The surface that this nanobody covered on its target, a rubrerythrin diiron-binding domain-containing protein, was mostly helical. One helix presented leucine, methionine and threonine side chains among charged neighbours, and a second added another leucine flanked by acidic and basic residues.

Target sequence: MVIIKKLSKMIGEELNDAEKYIECALKYKDEHPALAKLFAALSSEEMEHHNRLHAAVVQIINEYRQTQGEPPEAMQAVYDYVHEQQIEKATEIKLMQATFREP

Starting nanobody: EVQLVESGGGVVQPGGSLRLSCAASGFTFRHSANYWYRQAAGIERELIASIYGKGFAYYVDSVKGRFTISRDNSENTMYLQMNSLRAEDTGLYYCARYEILDVYSLRIEIYWGQGTLVTVSS

In silico complex, binder last:
């Protein structure tokens, strides 16, 4: 499923952008608070892009199962591995965002 | 059995140094961020430092430049190097581990150690 590979790559890019922004927000929180707030907002927007792309992947997989049956085991294993890595990164980004909001 | 165990606390003079350790057992570090908190008498627990997957670290202002958080890449031990200690650094120091319950709702469980006491006094 070539489209799932493409979407997974795009999800990874959104997560990388979200991470860069929240790291900048934390780094500049004291020195440049207005700019840091902008970076935190941009990070949240990239996380929303990630959420929408992930929802599209889930929908495509569900439609495949309804029409084609279960994906081959090797393909499923690779997808699960990539997805687990992306969940780990998304969680760290959300925790950084929560840290930023603390006084 | 899941455990977090802090060690390395003690009594030190102002200007001194201590290195705290947090050993994890009964699980492997995955899907987690690692944190140091401290609690002075009569005050709520406060976050002082955090470390994330690729080694990015965050510090609150009161410890920036004096404290360093690190994590062993063999993944079961986290450290807090504390330099230039002050009387106001006295307190009970906790490590914390966050674990994912549901990433899409950001449901996270927090596991705490029992704490290690740091006393900075003349």
């Amino acid at each position: 499923m070539v489209i799932i590979k493409k979407l997974s790559k795009m999800i990874g890019e959104e997560l990388n952008d979200a991470e860069k922004y929240i790291e900048c927000a934390l780094k500049y929180k004291d020195e440049h608070p207005a700019l840091a707030k902008l970076f935190a907002a941009l990070s949240s927007e990239e996380m929303e892009h990630h959420n929408r792309l992930h929802a599209a992947v889930v929908q495509i997989i569900n439609e495949y199962r309804q029409t084609q049956g279960e994906p081959p085991e090797a393909m499923q294993a690779v997808y699960d591995y990539v997805h687990e890595q992306q969940i780990e990164k998304a969680t760290e980004i959300k925790l950084m965002q929560a840290t930023f909001r603390e006084p | 059995e899941v455990q977090l165990v802090e060690s390395g606390g003690g009594v030190v003079q102002p200007g001194g140094s201590l290195r705290l350790s947090c050993a994890a057992s009964g699980f492997t570090f995955r899907h987690s961020a690692n944190y140091w908190y401290r609690q002075a008498a009569g005050i709520e627990r406060e976050l002082i430092a955090s470390i994330y997957g690729k080694g990015f670290a965050y510090y609150v202002d009161s410890v920036k430049g004096r404290f360093t958080i690190s994590r062993d890449n063999s993944e079961n031990t986290m450290y807090l190097q504390m330099n230039s200690l002050r009387a106001e650094d006295t307190g009970l120091y906790y490590c914390a581990r966050y674990e994912i319950l549901d990433v899409y709702s950001l449901r996270i469980e927090i596991y705490w150690g029992q704490g290690t006491l740091v006393t900075v006094s003349s």

All structures and outcomes here were computed, and none was measured in an assay. Numbering is sequential along each chain and follows no antibody scheme.

The first step was Leu106→Ser in the binder's CDR3 loop, where the leucine had rested against target Lys94. Against the starting design, the variant won on predicted affinity and became the running best. The serine formed a hydrogen bond to Lys94, and binder Ala33 gained contact with target Leu95. A small side chain probably suited the lysine's surroundings better than a bulky hydrophobic one.

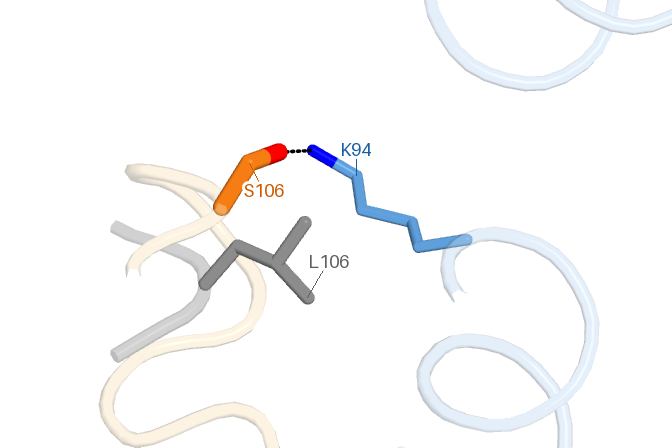
Leu106→Ser beside target Lys94, with the old side chain in gray, the new one in orange and target residues in blue. Throughout, dashed lines are the polar contacts of just the one model drawn; only those that persist from model to model count as bonds in the text.

Next came Tyr98→Phe in CDR3, where the tyrosine had packed against target Leu95. The mutation appeared detrimental to predicted binding and was dropped. The variant could not be placed on the target with confidence, so there were no contacts to explain the loss.

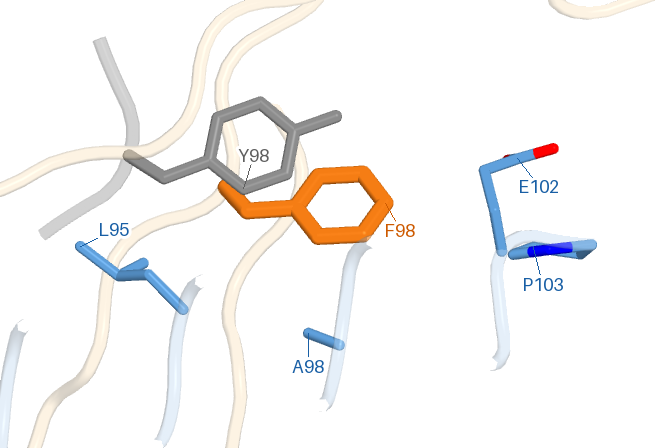
Tyr98→Phe with target Leu95, Ala98, Glu102 and Pro103.

Phe56→Tyr altered a CDR2 ring that had lain against target Glu23, Leu26 and Met96. The binder's modelled hold was weaker than in the running best. The tyrosine made no lasting contact, and binder Tyr52 and Tyr58 both lost their interactions with target Thr99. The added hydroxyl may have been hard to accommodate, shifting the loop.

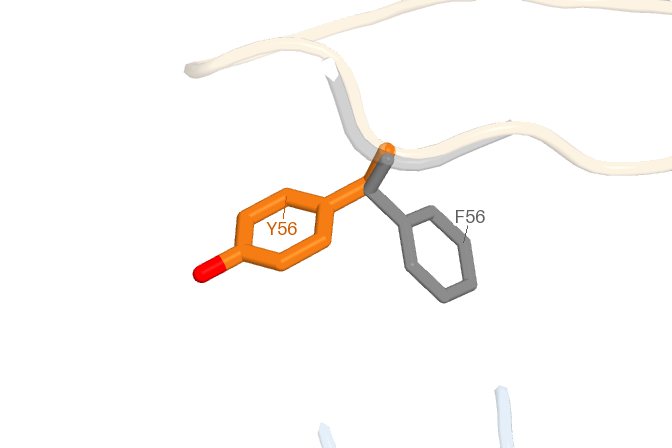
Phe56→Tyr, with the old binder laid onto the new pose and no target residue near enough to draw.

The fourth step combined Tyr52→Phe + Tyr98→Leu + Ile108→Met. In CDR2, Tyr52 had touched target Leu95 and Met96 and hydrogen-bonded to Thr99. In CDR3, Tyr98 had touched target Leu95, while Ile108 had only grazed target Leu95 and Ala98. Against the running best, the variant won on predicted affinity, and all three mutations were carried forward. Phe52 packed against target Leu26, Leu95, Met96 and Thr99, Leu98 kept the Leu95 contact, and Met108 settled onto target Lys94 and Ala98. Better hydrophobic packing was a plausible cause, though no single mutation could be credited.

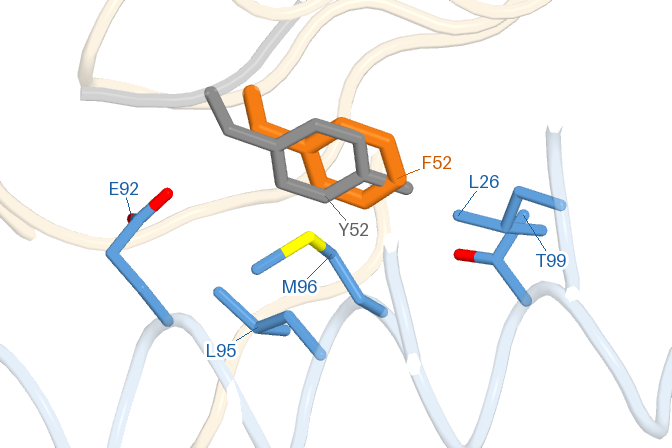
Tyr52→Phe among target Leu26, Glu92, Leu95, Met96 and Thr99.

Ser32→Arg replaced a CDR1 residue that had only brushed target Leu95. It appeared detrimental to computed binding, and the serine stayed. The arginine made only glancing contact with target Glu92 and Leu95, while binder Ser106 and Met108 both let go of target Lys94. The long side chain seemed to disturb existing contacts without forming a salt bridge in return.

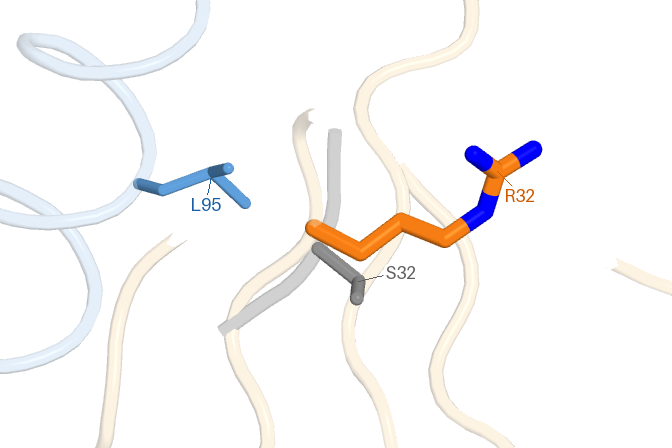
Ser32→Arg near target Leu95.

His31→Tyr + Val103→Ile + Ser106→Gly followed. His31 in CDR1 had rested on target Glu88 and Thr91. Val103 in CDR3 had touched target Ile87 and made a backbone hydrogen bond with target Lys94, which was also the partner of Ser106. The binder's predicted hold was essentially unchanged, and the running best stood. Tyr31 and Ile103 kept their predecessors' contacts, whereas Gly106 made no stable one. Unless the other mutations compensated, the serine's earlier benefit may have owed more to removing the leucine than to its hydrogen bond.

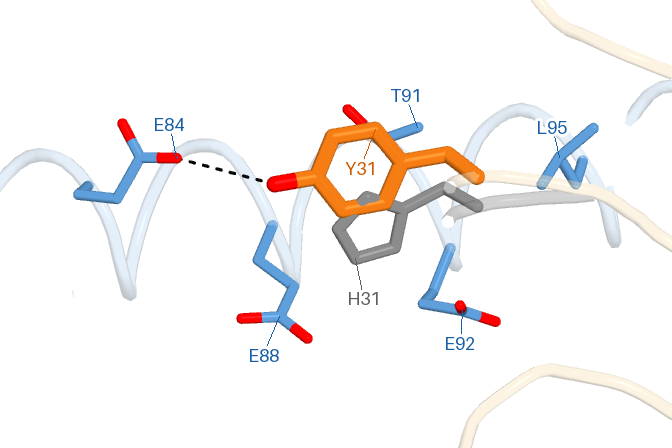
His31→Tyr with target Glu84, Glu88, Thr91, Glu92 and Leu95.

In His31→Asn + Ala33→Thr + Ser50→His, the original histidine had touched target Glu88 and Thr91, the CDR1 alanine had sat against target Leu95, and the CDR2 serine had skimmed target Thr99. Against the running best, the variant lost heavily on predicted affinity. Asn31 scarcely reached Glu88, Thr33 stayed on Leu95, and the binder's new His50 met Thr99. Binder Gly53 lost its backbone hydrogen bond to target Glu92, and binder Lys54 its salt bridge to target Glu19. Crowding near Leu95 and Thr99 may have displaced CDR2, but the three effects could not be separated.

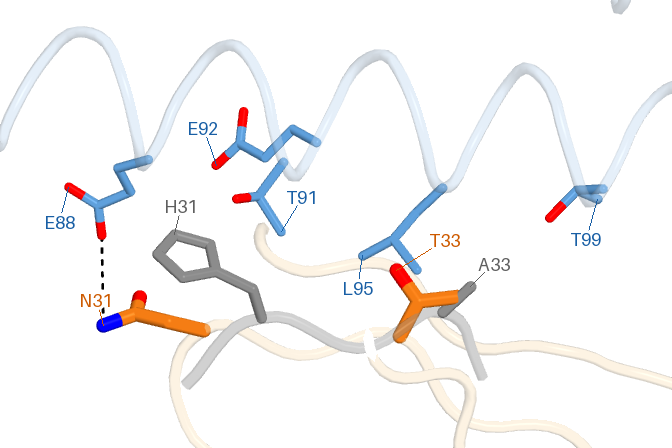
His31→Asn + Ala33→Thr with target Glu88, Thr91, Glu92, Leu95 and Thr99.

Tyr104→Trp enlarged a CDR3 ring that had lightly touched target His83 and Ile87. It appeared inconsequential for predicted binding and was not kept. The tryptophan lay against target His50, His54 and Ile87, but binder Val103 left Ile87 and binder Ile100 left target Leu95. Gains and losses may have cancelled.

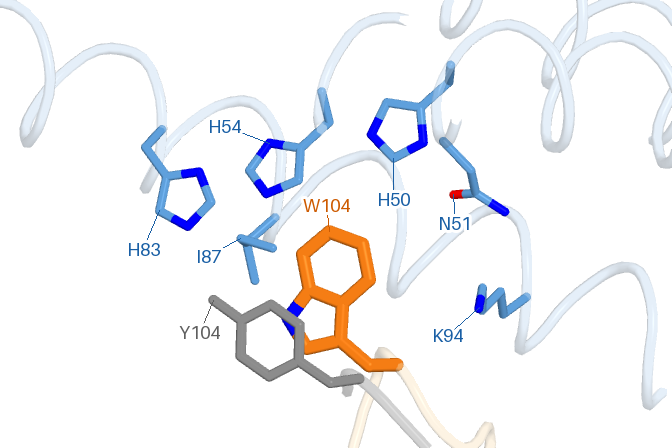
Tyr104→Trp with target His50, His54, His83 and Ile87 among its neighbours.

Ala33→Met changed only the alanine that had sat against target Leu95. The binder's modelled hold was far weaker than in the running best. Methionine still touched Leu95, but binder Ser106 lost its bond to target Lys94, and binder Met108 came away from target Lys94 and Ala98. The longer side chain probably acted as a wedge between the two proteins.

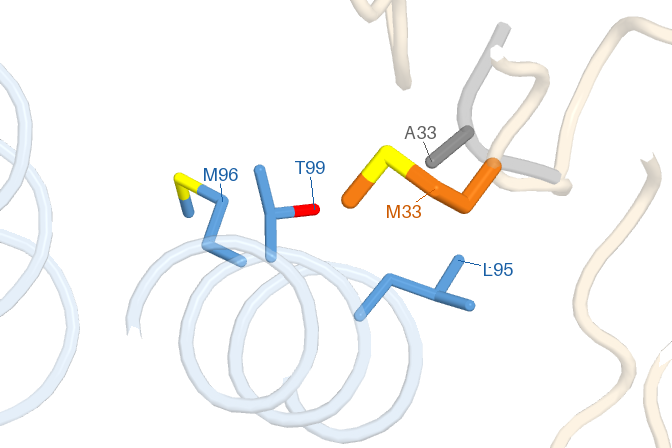
Ala33→Met with target Leu95, Met96 and Thr99.

Ala33→Ile put a branched side chain at the same contact with target Leu95. Against the running best, this variant lost by a wide margin on predicted affinity. Isoleucine also touched Leu95, and the contacts alone did not explain the drop. Since threonine, methionine and isoleucine here all accompanied large losses, the simplest inference was that the site had room for little more than a methyl group.

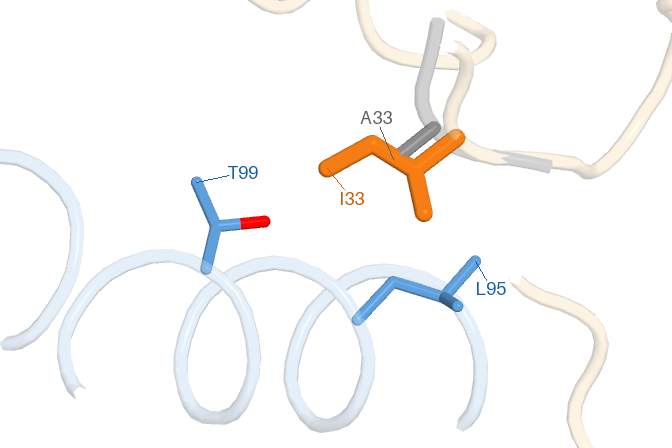
Ala33→Ile with target Leu95 and Thr99.

Met108→Trp replaced the residue lying on target Lys94 and Ala98. It appeared detrimental to modelled binding, so methionine remained. Tryptophan gave up both contacts and merely grazed target Pro103. Its rigid ring system probably could not follow the helix surface as a flexible chain could.

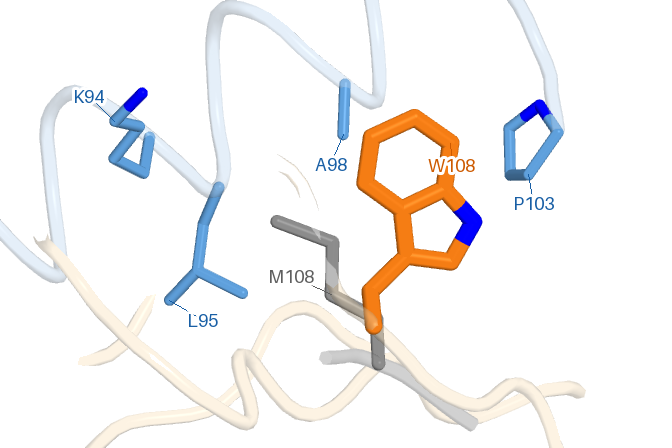
Met108→Trp with target Lys94, Leu95, Ala98 and Pro103.

The twelfth step was Phe52→Gln + Phe56→Tyr + Leu98→Ile. Phe52 had touched target Leu26, Leu95, Met96 and Thr99, Phe56 had touched target Glu23 and Leu26, and Leu98 had touched target Leu95. The binder's expected hold was about the same, and the running best was retained. Gln52 kept only Met96, Tyr56 again had no stable partner, and Ile98 reached target Pro103 as well as Leu95. The contacts did not readily explain a tie after so much lost packing, although Ile98 or shifts elsewhere may have compensated.

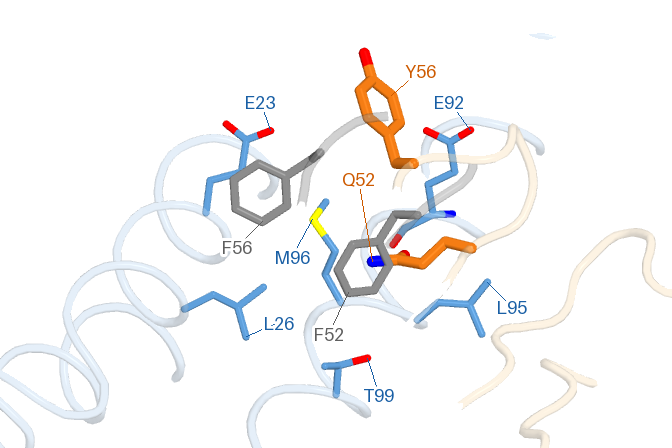
Phe52→Gln + Phe56→Tyr with target Glu23, Leu26, Glu92, Leu95, Met96 and Thr99.

Ile100→Met altered a CDR3 residue that had rested on target Thr91 and Leu95. Against the running best, the variant won on predicted affinity and took its place. Methionine lay against target Thr91 and Lys94, binder Val103 moved from target Ile87 to Ala90 and Thr91, and binder Lys54 gained a backbone hydrogen bond to target Glu92. Binder Ala33 and Phe52 lost their packing with Leu95. The unbranched chain may have let CDR3 settle more comfortably along the helix.

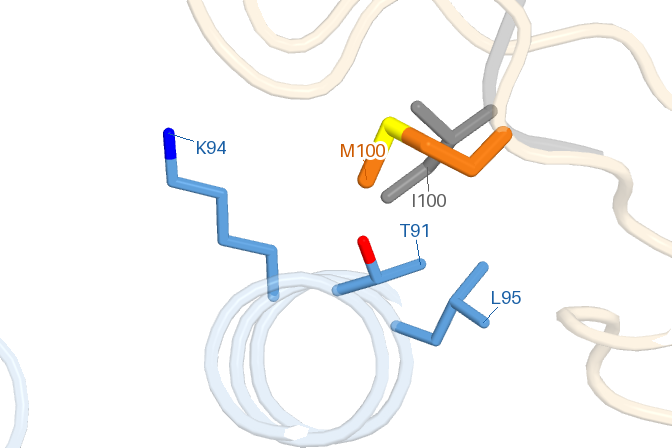
Ile100→Met with target Thr91, Lys94 and Leu95.

Tyr58→Arg replaced a CDR2 ring that had leaned on target Leu26. It appeared detrimental to predicted binding and was set aside. Arginine kept that contact and formed a salt bridge with target Asp30, but it also lay against the positively charged target Lys29. Binder Asp61, in the framework, lost its packing and backbone hydrogen bond with Asp30. Repulsion and displaced contacts probably outweighed the new ion pair.

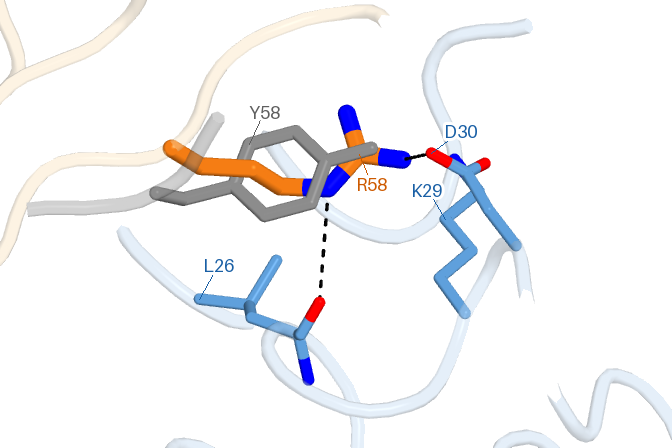
Tyr58→Arg with target Leu26, Lys29 and Asp30.

His31→Tyr + Gly53→Leu + Tyr58→Arg came next. The histidine had touched target Glu88 and Thr91, the glycine had made a backbone hydrogen bond to target Glu92, and the tyrosine had touched target Leu26. The binder's computed hold was weaker than in the running best. Tyr31 and Leu53 preserved the old contacts, with Leu53 also reaching Glu88. Arg58 hydrogen-bonded to the backbone of Leu26 and again met target Lys29 and Asp30, while binder Asp61 again lost Asp30. Having been unfavorable alone, the arginine was the likeliest cause.

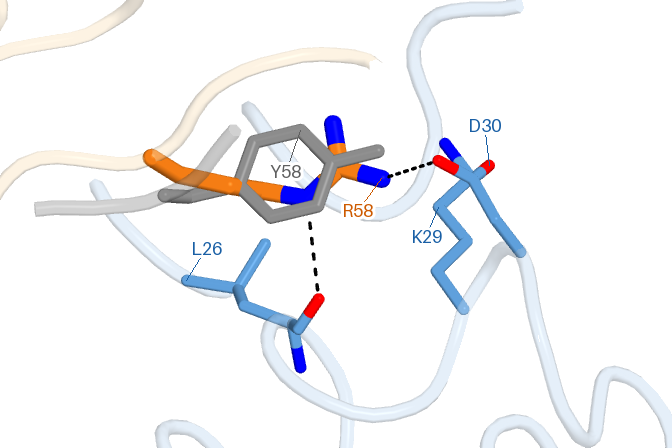
Tyr58→Arg in the triple variant, beside target Leu26, Lys29 and Asp30.

Ser105→Thr changed a CDR3 residue that had no persistent contact with the target. The variant tied with the running best on predicted affinity and was not adopted. Threonine found no partner either, so its extra methyl group presumably stayed clear of the interface.

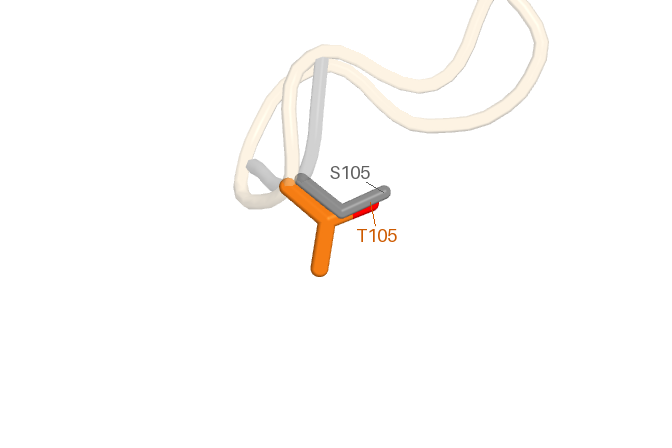
Ser105→Thr, with no target residue near enough to draw.

Ile110→Leu exchanged another CDR3 residue that had lacked a steady partner on the target. It appeared inconsequential for modelled binding, and isoleucine stayed. Leucine likewise made no lasting contact. Binder Phe52 regained target Leu95 and binder Tyr104 met target Ile87, apparently to little effect.

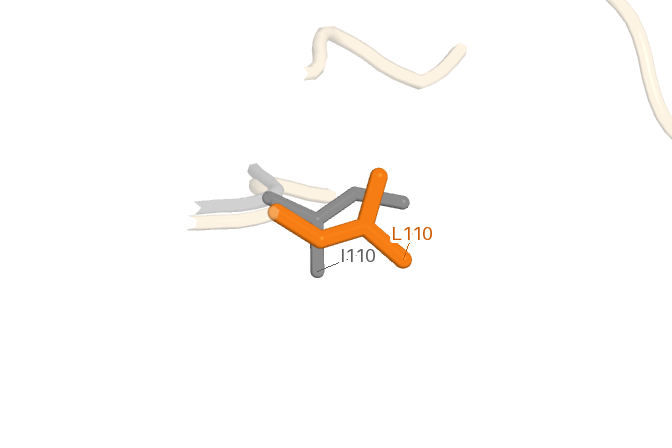
Ile110→Leu, with no target residue within drawing range.

The best design overall carried Tyr52→Phe + Tyr98→Leu + Ile100→Met + Leu106→Ser + Ile108→Met. It was predicted to bind far better than the starting nanobody, with moderate confidence in the modelled interface.

Final nanobody: EVQLVESGGGVVQPGGSLRLSCAASGFTFRHSANYWYRQAAGIERELIASIFGKGFAYYVDSVKGRFTISRDNSENTMYLQMNSLRAEDTGLYYCARLEMLDVYSSRMEIYWGQGTLVTVSS

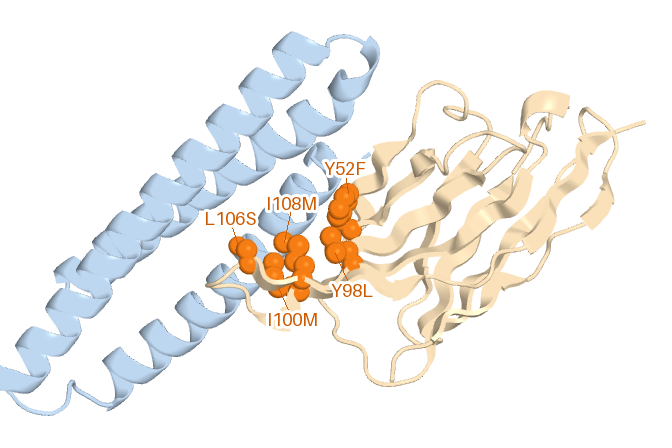
The whole final complex, with the target in pale blue, the binder in pale orange and the side chains that differ from the start as orange spheres.

Taken together, the predictions favored a binder that laid medium-sized aliphatic side chains along the target helix from Ala90 to Ala98. In CDR3 this meant methionine at 100 against target Thr91 and Lys94, and a small residue such as serine at 106 beside that lysine, each supported by a single mutation. Leucine at binder 98 on target Leu95, methionine at 108 on target Lys94 and Ala98, and phenylalanine at 52 spanning target Leu26 and Met96 were favored as a group, although glutamine at 52 and isoleucine at 98 were tolerated in one combination. Binder Phe56 and Tyr58 covered target Leu26, and backbone hydrogen bonds from binder Gly53, Asp61 and Val103 reached target Glu92, Asp30 and Lys94, respectively.

Above all, the predictions favored keeping binder position 33 as small as alanine. They also argued against arginine at binder 32 or 58, tryptophan at 108 and, as lone changes, tyrosine at 56 or phenylalanine at 98. Conservative changes at binder 104, 105 and 110 made little predicted difference, even when they added contacts.